# Minibinder variants against a DUF2249 domain-containing protein

The target is a DUF2249 domain-containing protein from Campylobacterota.

Target sequence: MSEFTKIDLDARALEHPKPLEQAIRALRELNDENYLYMLHRKNPIPFIDLASEQGFQTLSREDETGNWHILIAKNPSVTLEELLRV

Starting binder sequence: MEELLGGMSEEEVRRKLRMVRRIMRPVIRELLRRVREEGMSREEVERTLRNIADAHREMLKFVL

Predicted structure:
Amino acid sequence: MSEFTKIDLDARALEHPKPLEQAIRALRELNDENYLYMLHRKNPIPFIDLASEQGFQTLSREDETGNWHILIAKNPSVTLEELLRV
Amino acid sequence: MEELLGGMSEEEVRRKLRMVRRIMRPVIRELLRRVREEGMSREEVERTLRNIADAHREMLKFVL
């Protein structure tokens, strides 16, 4: 069984535009052994598109309270749907 | 191949500039929306502009 380290980023309390800065820092730290789990008040489509264009796996899902969960991984073996907590 | 910055074509430069613009445009748009709809003090605008510069710098580190 593969274990992947979670990089947890709760951006909901960060003032604009700190969420983008922190999310990009997290992308730069991604490797084959970790993944990003981000919480955000909005769906950051431009950021997700950037990550996807750079070859990362991406998944975003809105929960019942209107918060967005964004998961990103470099390793294609990561199954993001199974890591989602929505 | 690690040909960092050497020999980057005009096409590649244009592509990177389009990526930067696409990310930064909504960031600037949100600042302008806050000024228009919520009002912002001079200090708040100046702080936000500094934070926008920080985000831009991090994005350049990522795309280059």

All structures and effects on binding described here come from computation, not experiment.

1. E2V/I52M brings no real departure from the starting design in predicted affinity. Binder position 2 lies in a loop and makes no lasting contact as either glutamate or valine. On helix 2, M52 rests against target P17 as isoleucine does, which suggests that either hydrophobic side chain can cover the proline ring. Some other contacts rearrange, with binder R22 switching its salt bridge from target E53 to D49. The starting design remains the current lead.

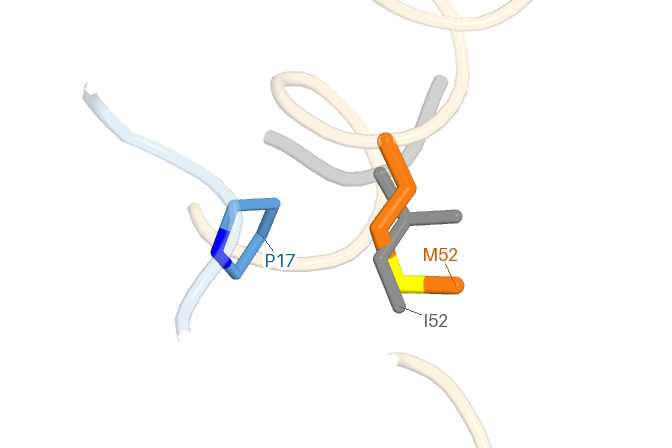
I52M beside target P17, with the old side chain in gray, the new one in orange and the target in blue. Each close-up shows one of several predicted models, with close polar atoms joined by dashes; a bond that most other predictions lack is treated as absent in the text.

2. Carrying S9T/P26I, the binder is predicted to interact far more strongly than the current lead. Loop position 9 stays off the interface. On helix 1, P26 only grazes target P46, whereas I26 packs against it, and removing a proline may also steady the helix. Binder R15 takes over from R22 in pairing with target E53, and binder K16 gains a hydrogen bond to target Q54. Neither substitution is tested alone, and both are carried forward.

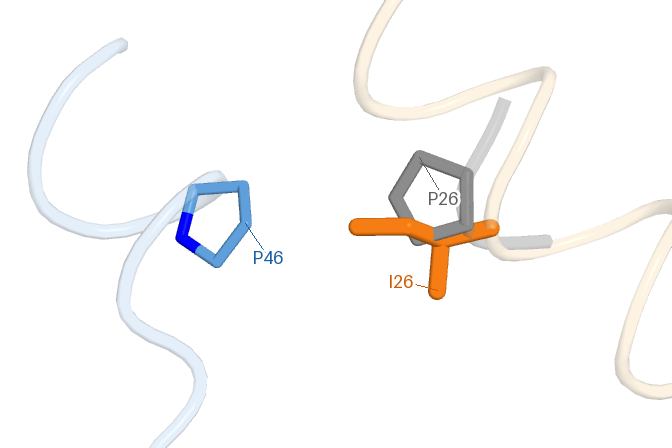
P26I beside target P46.

3. With R22L, the target is expected to find the binder a tighter partner than the current lead. R22, on helix 1, lies against target P46 and forms a salt bridge with target D49, while leucine makes no persistent contact. The contacts therefore do not explain the gain. R22L joins S9T/P26I in the current lead.

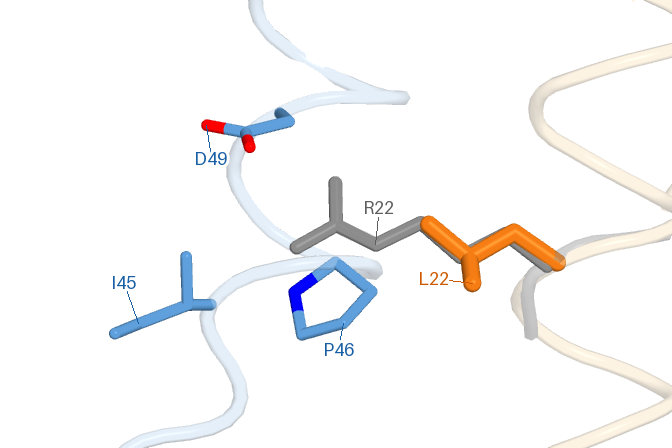
R22L with target I45, P46 and D49.

4. E58W is modelled as a much worse binder than the current lead. From helix 2, E58 packs against target I24 and R25 and forms salt bridges with target R25 and R28. The tryptophan variant cannot be placed reliably on the target. A bulky, neutral ring is presumably a poor replacement for a carboxylate facing these arginines.

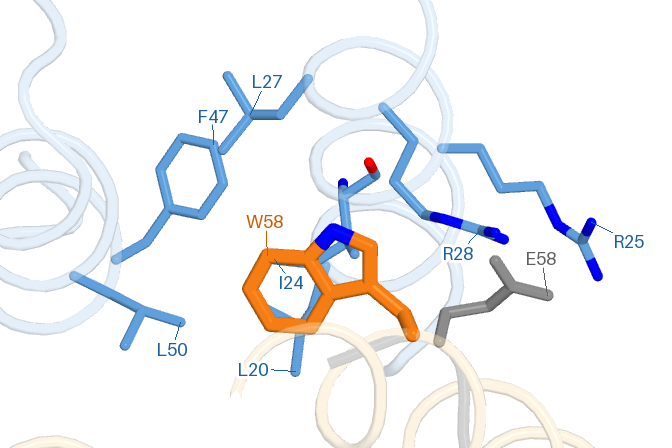
E58W laid onto the current lead's pose, near target I24, R25 and R28.

5. If I23N is made, predicted binding is poorer than that of the current lead. I23, on helix 1, sits in a hydrophobic patch formed by target L20, P46 and L50. Asparagine still reaches target L20 and P46 and adds hydrogen bonds to the backbone of target P46 and F47, but it loses target L50. The new polar bonds apparently fail to repay the lost nonpolar packing.

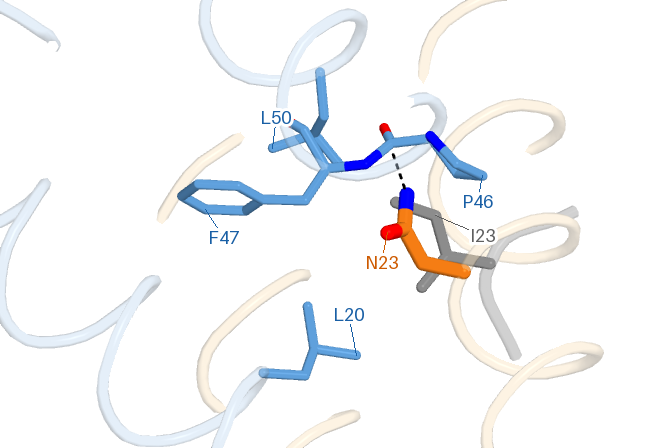
I23N among target L20, P46, F47 and L50.

6. In the model, V27F/A55R leaves the binder far worse at binding than the current lead. V27, on helix 1, meets target H16 through packing and a backbone hydrogen bond, and A55, on helix 2, lies against target L20 and E21. No dependable bound arrangement emerges for the variant. Both new side chains are much larger, so crowding is plausible, though their effects cannot be separated.

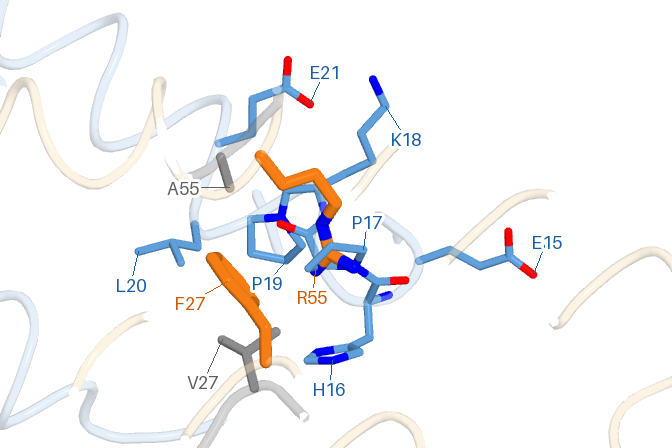
V27F/A55R overlaid on the current lead's pose, near target H16, L20 and E21.

7. L31P/F62W brings a steep decline in predicted affinity from the current lead. L31, on helix 1, only brushes target H16. F62, near the end of helix 2, nestles among target L27, R28, L50, A51, Q54 and F56. The variant's position on the target is uncertain. Proline may break helix 1, tryptophan may be too large for its site, or both.

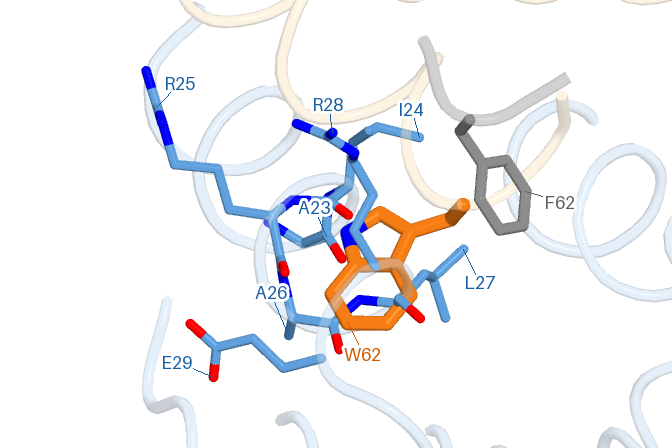
F62W superimposed on the current lead's pose, near target I24, L27 and R28.

8. Carrying R34M, the binder has a computed interaction far weaker than that of the current lead. R34, on helix 1, makes only glancing contact with target E15 and H16, yet the methionine variant has no reliable pose. So little contact does not account for so large a loss, although longer-range attraction between the arginine and target E15 could contribute.

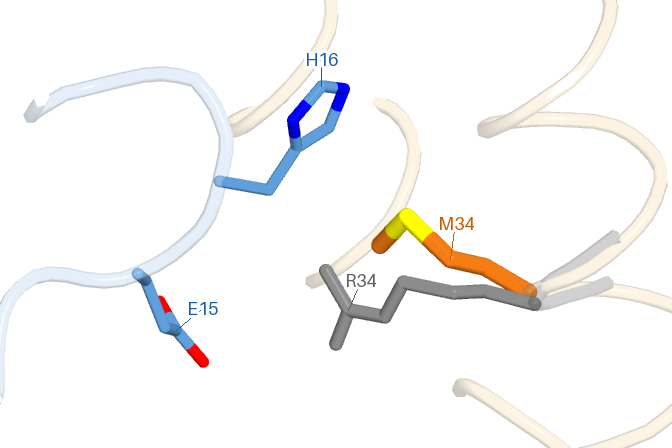
R34M laid onto the current lead's pose, with target E15 and H16.

9. With F62N, the binder is expected to be a much looser partner than the current lead. Asparagine keeps no stable contact in the largely hydrophobic site that F62 occupies. The binder also shifts on the target, and its R15 and K16 lose their bonds to target E53 and Q54. This suggests that a nonpolar side chain at position 62 helps hold both helices in place.

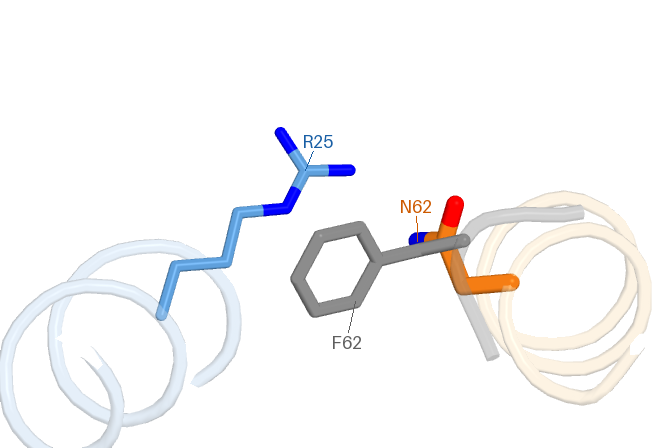
F62N near target R25, with the earlier binder laid onto the variant's pose.

10. M59V is predicted to make a much worse binder than the current lead. M59 reaches from helix 2 across target L20, I24 and L50, and valine retains only I24 of these. The hydrogen bond from binder K16 to target Q54 also disappears. Valine is probably too short to span the patch, and its branching next to the backbone is less suited to a helix.

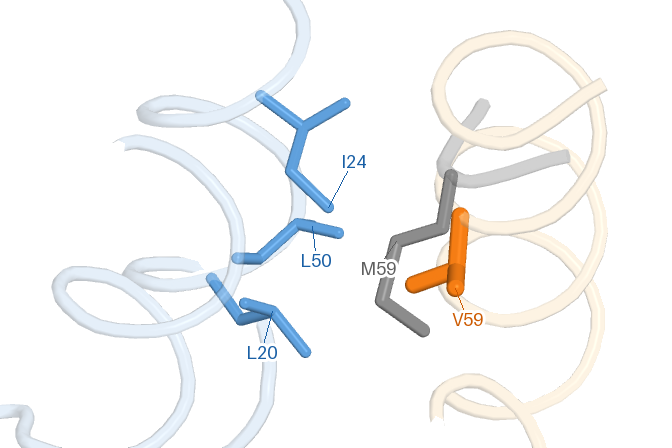
M59V with target L20, I24 and L50.

11. If R34Q is made, modelled binding is far poorer than that of the current lead. Glutamine still skims target H16 but no longer reaches target E15, and farther along the helix, binder R15 and K16 let go of target E53 and Q54. The local contacts again explain little. Methionine and glutamine both remove a positive charge, which may be what matters at this position.

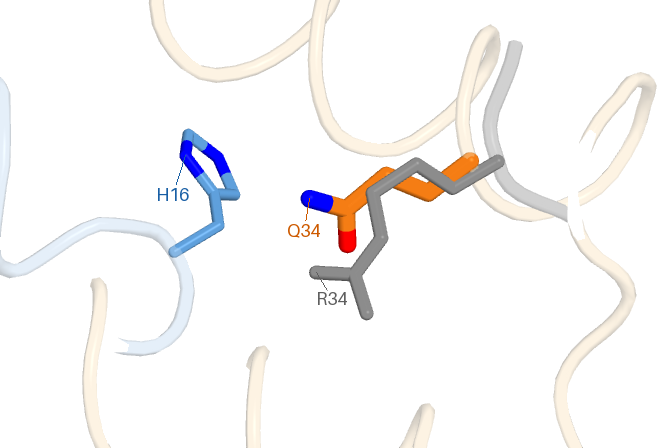
R34Q beside target H16, with the earlier binder laid onto the variant's pose.

12. In the model, K16T leaves the binder much less able to bind than the current lead. K16, on helix 1, lies along target E53 and hydrogen-bonds to target Q54. With threonine, no trustworthy placement is found. Lysine's length probably lets it reach these residues, and its charge may suit the acidic surface nearby. Threonine offers neither feature.

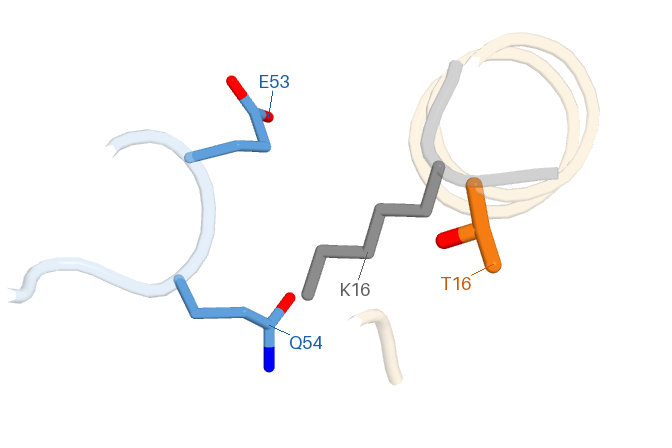
K16T overlaid on the current lead's pose, with target E53 and Q54.

13. K61W/V63T causes a large drop in computed affinity from the current lead. At the end of helix 2, K61 packs against target R28 despite their shared positive charge, and V63 rests on target L50 and Q54. The variant's binding mode is unresolved. Any relief from charge repulsion may be outweighed by the bulk of tryptophan or by a hydroxyl group next to target L50.

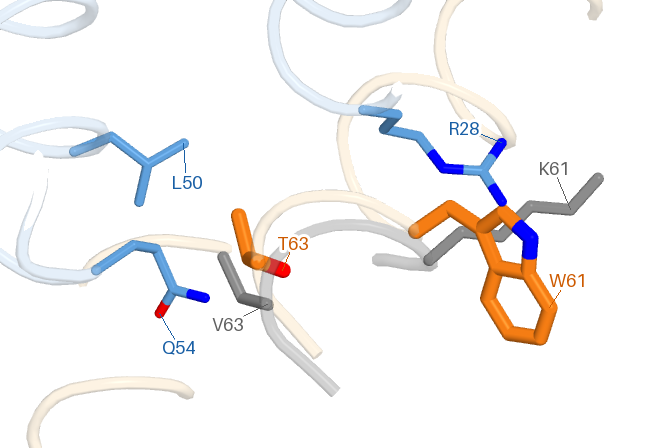
K61W/V63T superimposed on the current lead's pose, with target R28, L50 and Q54.

14. Carrying I23T, the binder is predicted to hold the target far more weakly than the current lead does. Where isoleucine packs against target L20, P46 and L50, the smaller, polar threonine scarcely reaches L20 and P46. Together with I23N, this points to a need for hydrophobic bulk at binder position 23. Asparagine may lose less because it retains some packing and adds hydrogen bonds.

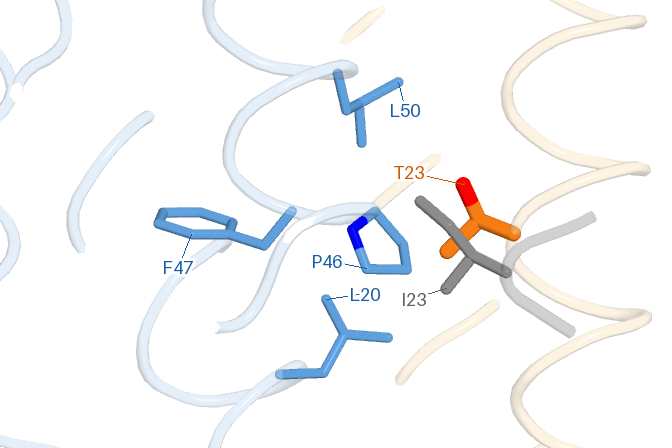
I23T among target L20, P46, F47 and L50.

15. With E30K/F62P, the target is expected to find the binder a far looser partner than the current lead. E30, on helix 1, leans on target H16, while F62 fills its hydrophobic site and makes a backbone hydrogen bond to target Q54. The variant cannot be positioned with confidence. Proline probably gives up packing and distorts the end of helix 2, but the charge reversal at binder position 30 may also contribute.

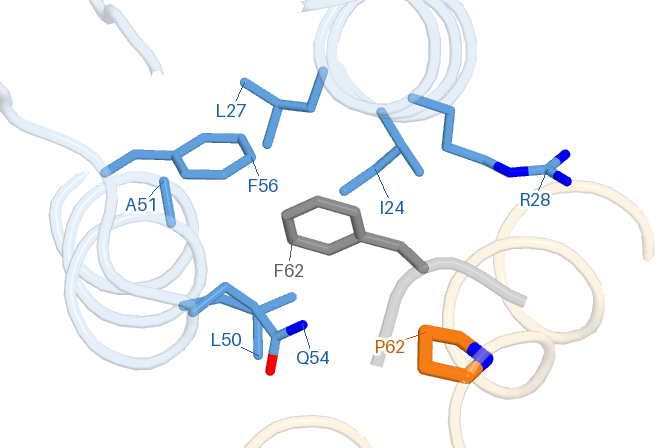
F62P laid onto the current lead's pose, near target L27, R28, L50, Q54 and F56.

16. R47I/E58F is computed to be a much worse binder than the current lead. Both original residues form salt bridges from helix 2, R47 with target E15 and E58 with target R25 and R28. The nonpolar replacements cannot make such pairs, and no convincing pose results. This agrees with E58W, although the share due to R47I is unknown.

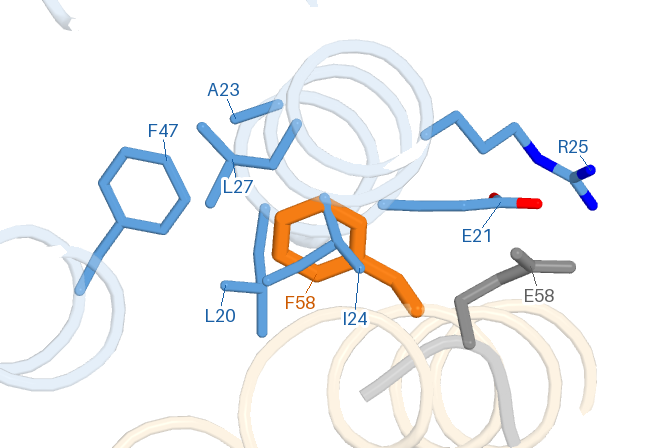
E58F overlaid on the current lead's pose, near target E21, I24 and R25.

17. If R15Q is made, binding is expected to be far poorer than that of the current lead. R15, on helix 1, both packs against target E53 and forms a salt bridge with it. The glutamine variant has no well-defined placement. Glutamine is polar but shorter and uncharged, so the charge pair is probably an important anchor.

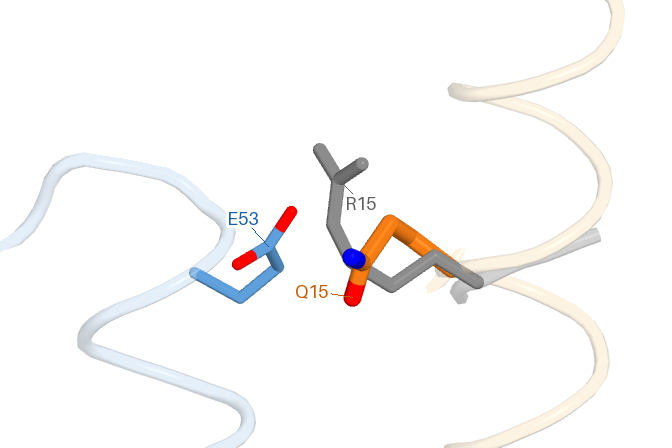
R15Q superimposed on the current lead's pose, beside target E53.

18. In the model, F62L leaves the binder better at binding than the current lead. Leucine keeps the packing against target L27, R28 and Q54, along with the backbone hydrogen bond to Q54. It gives up target L50, A51 and F56 and picks up target I24. The site seems to need a hydrophobic side chain but not an aromatic one, and leucine may fit it more comfortably. F62L is carried forward.

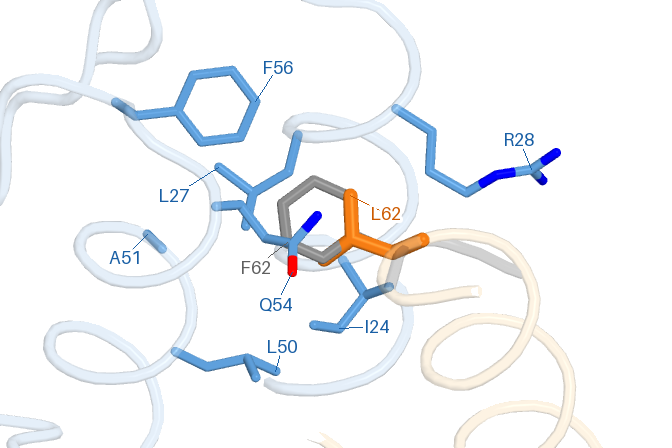
F62L with target I24, L27, R28, L50, A51, Q54 and F56.

The best design overall carries S9T/R22L/P26I/F62L. It is predicted to bind far better than the starting design, and its interface is modelled with confidence.

Final binder sequence: MEELLGGMTEEEVRRKLRMVRLIMRIVIRELLRRVREEGMSREEVERTLRNIADAHREMLKLVL

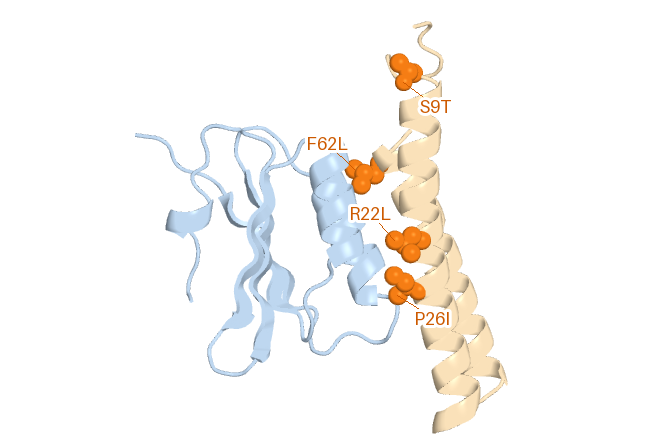
The final complex, with the target in pale blue, the binder in pale orange and side chains that differ from the start as orange spheres.

The predictions favor a binder that covers the target's hydrophobic surface around L20, I24, L27, P46 and L50 with well-fitted nonpolar side chains. On the binder, that means isoleucine at 23, the long methionine at 59 and leucine in preference to phenylalanine at 62. Binder I26, V27, A55 and V63 also fit this picture, although each is tested only in a paired substitution. Binder position 52 appears to accept isoleucine or methionine, and position 22 does better with leucine than arginine despite losing its contacts.

Around this core, the predictions favor complementary charged side chains: binder R15 against target E53, binder K16 reaching target Q54, and binder E58 against target R25 and R28. Binder R34 is worth keeping even though it hardly meets the target. Binder R47 pairs with target E15, but its own contribution is not isolated.

The changes to avoid are polar residues at binder positions 23 and 62, a short side chain at 59, and loss of charge at 15, 16, 34 or 58. Every variant that introduces a large aromatic residue at the interface or a proline into a helix is also predicted to bind much worse, though most of these carry a second substitution.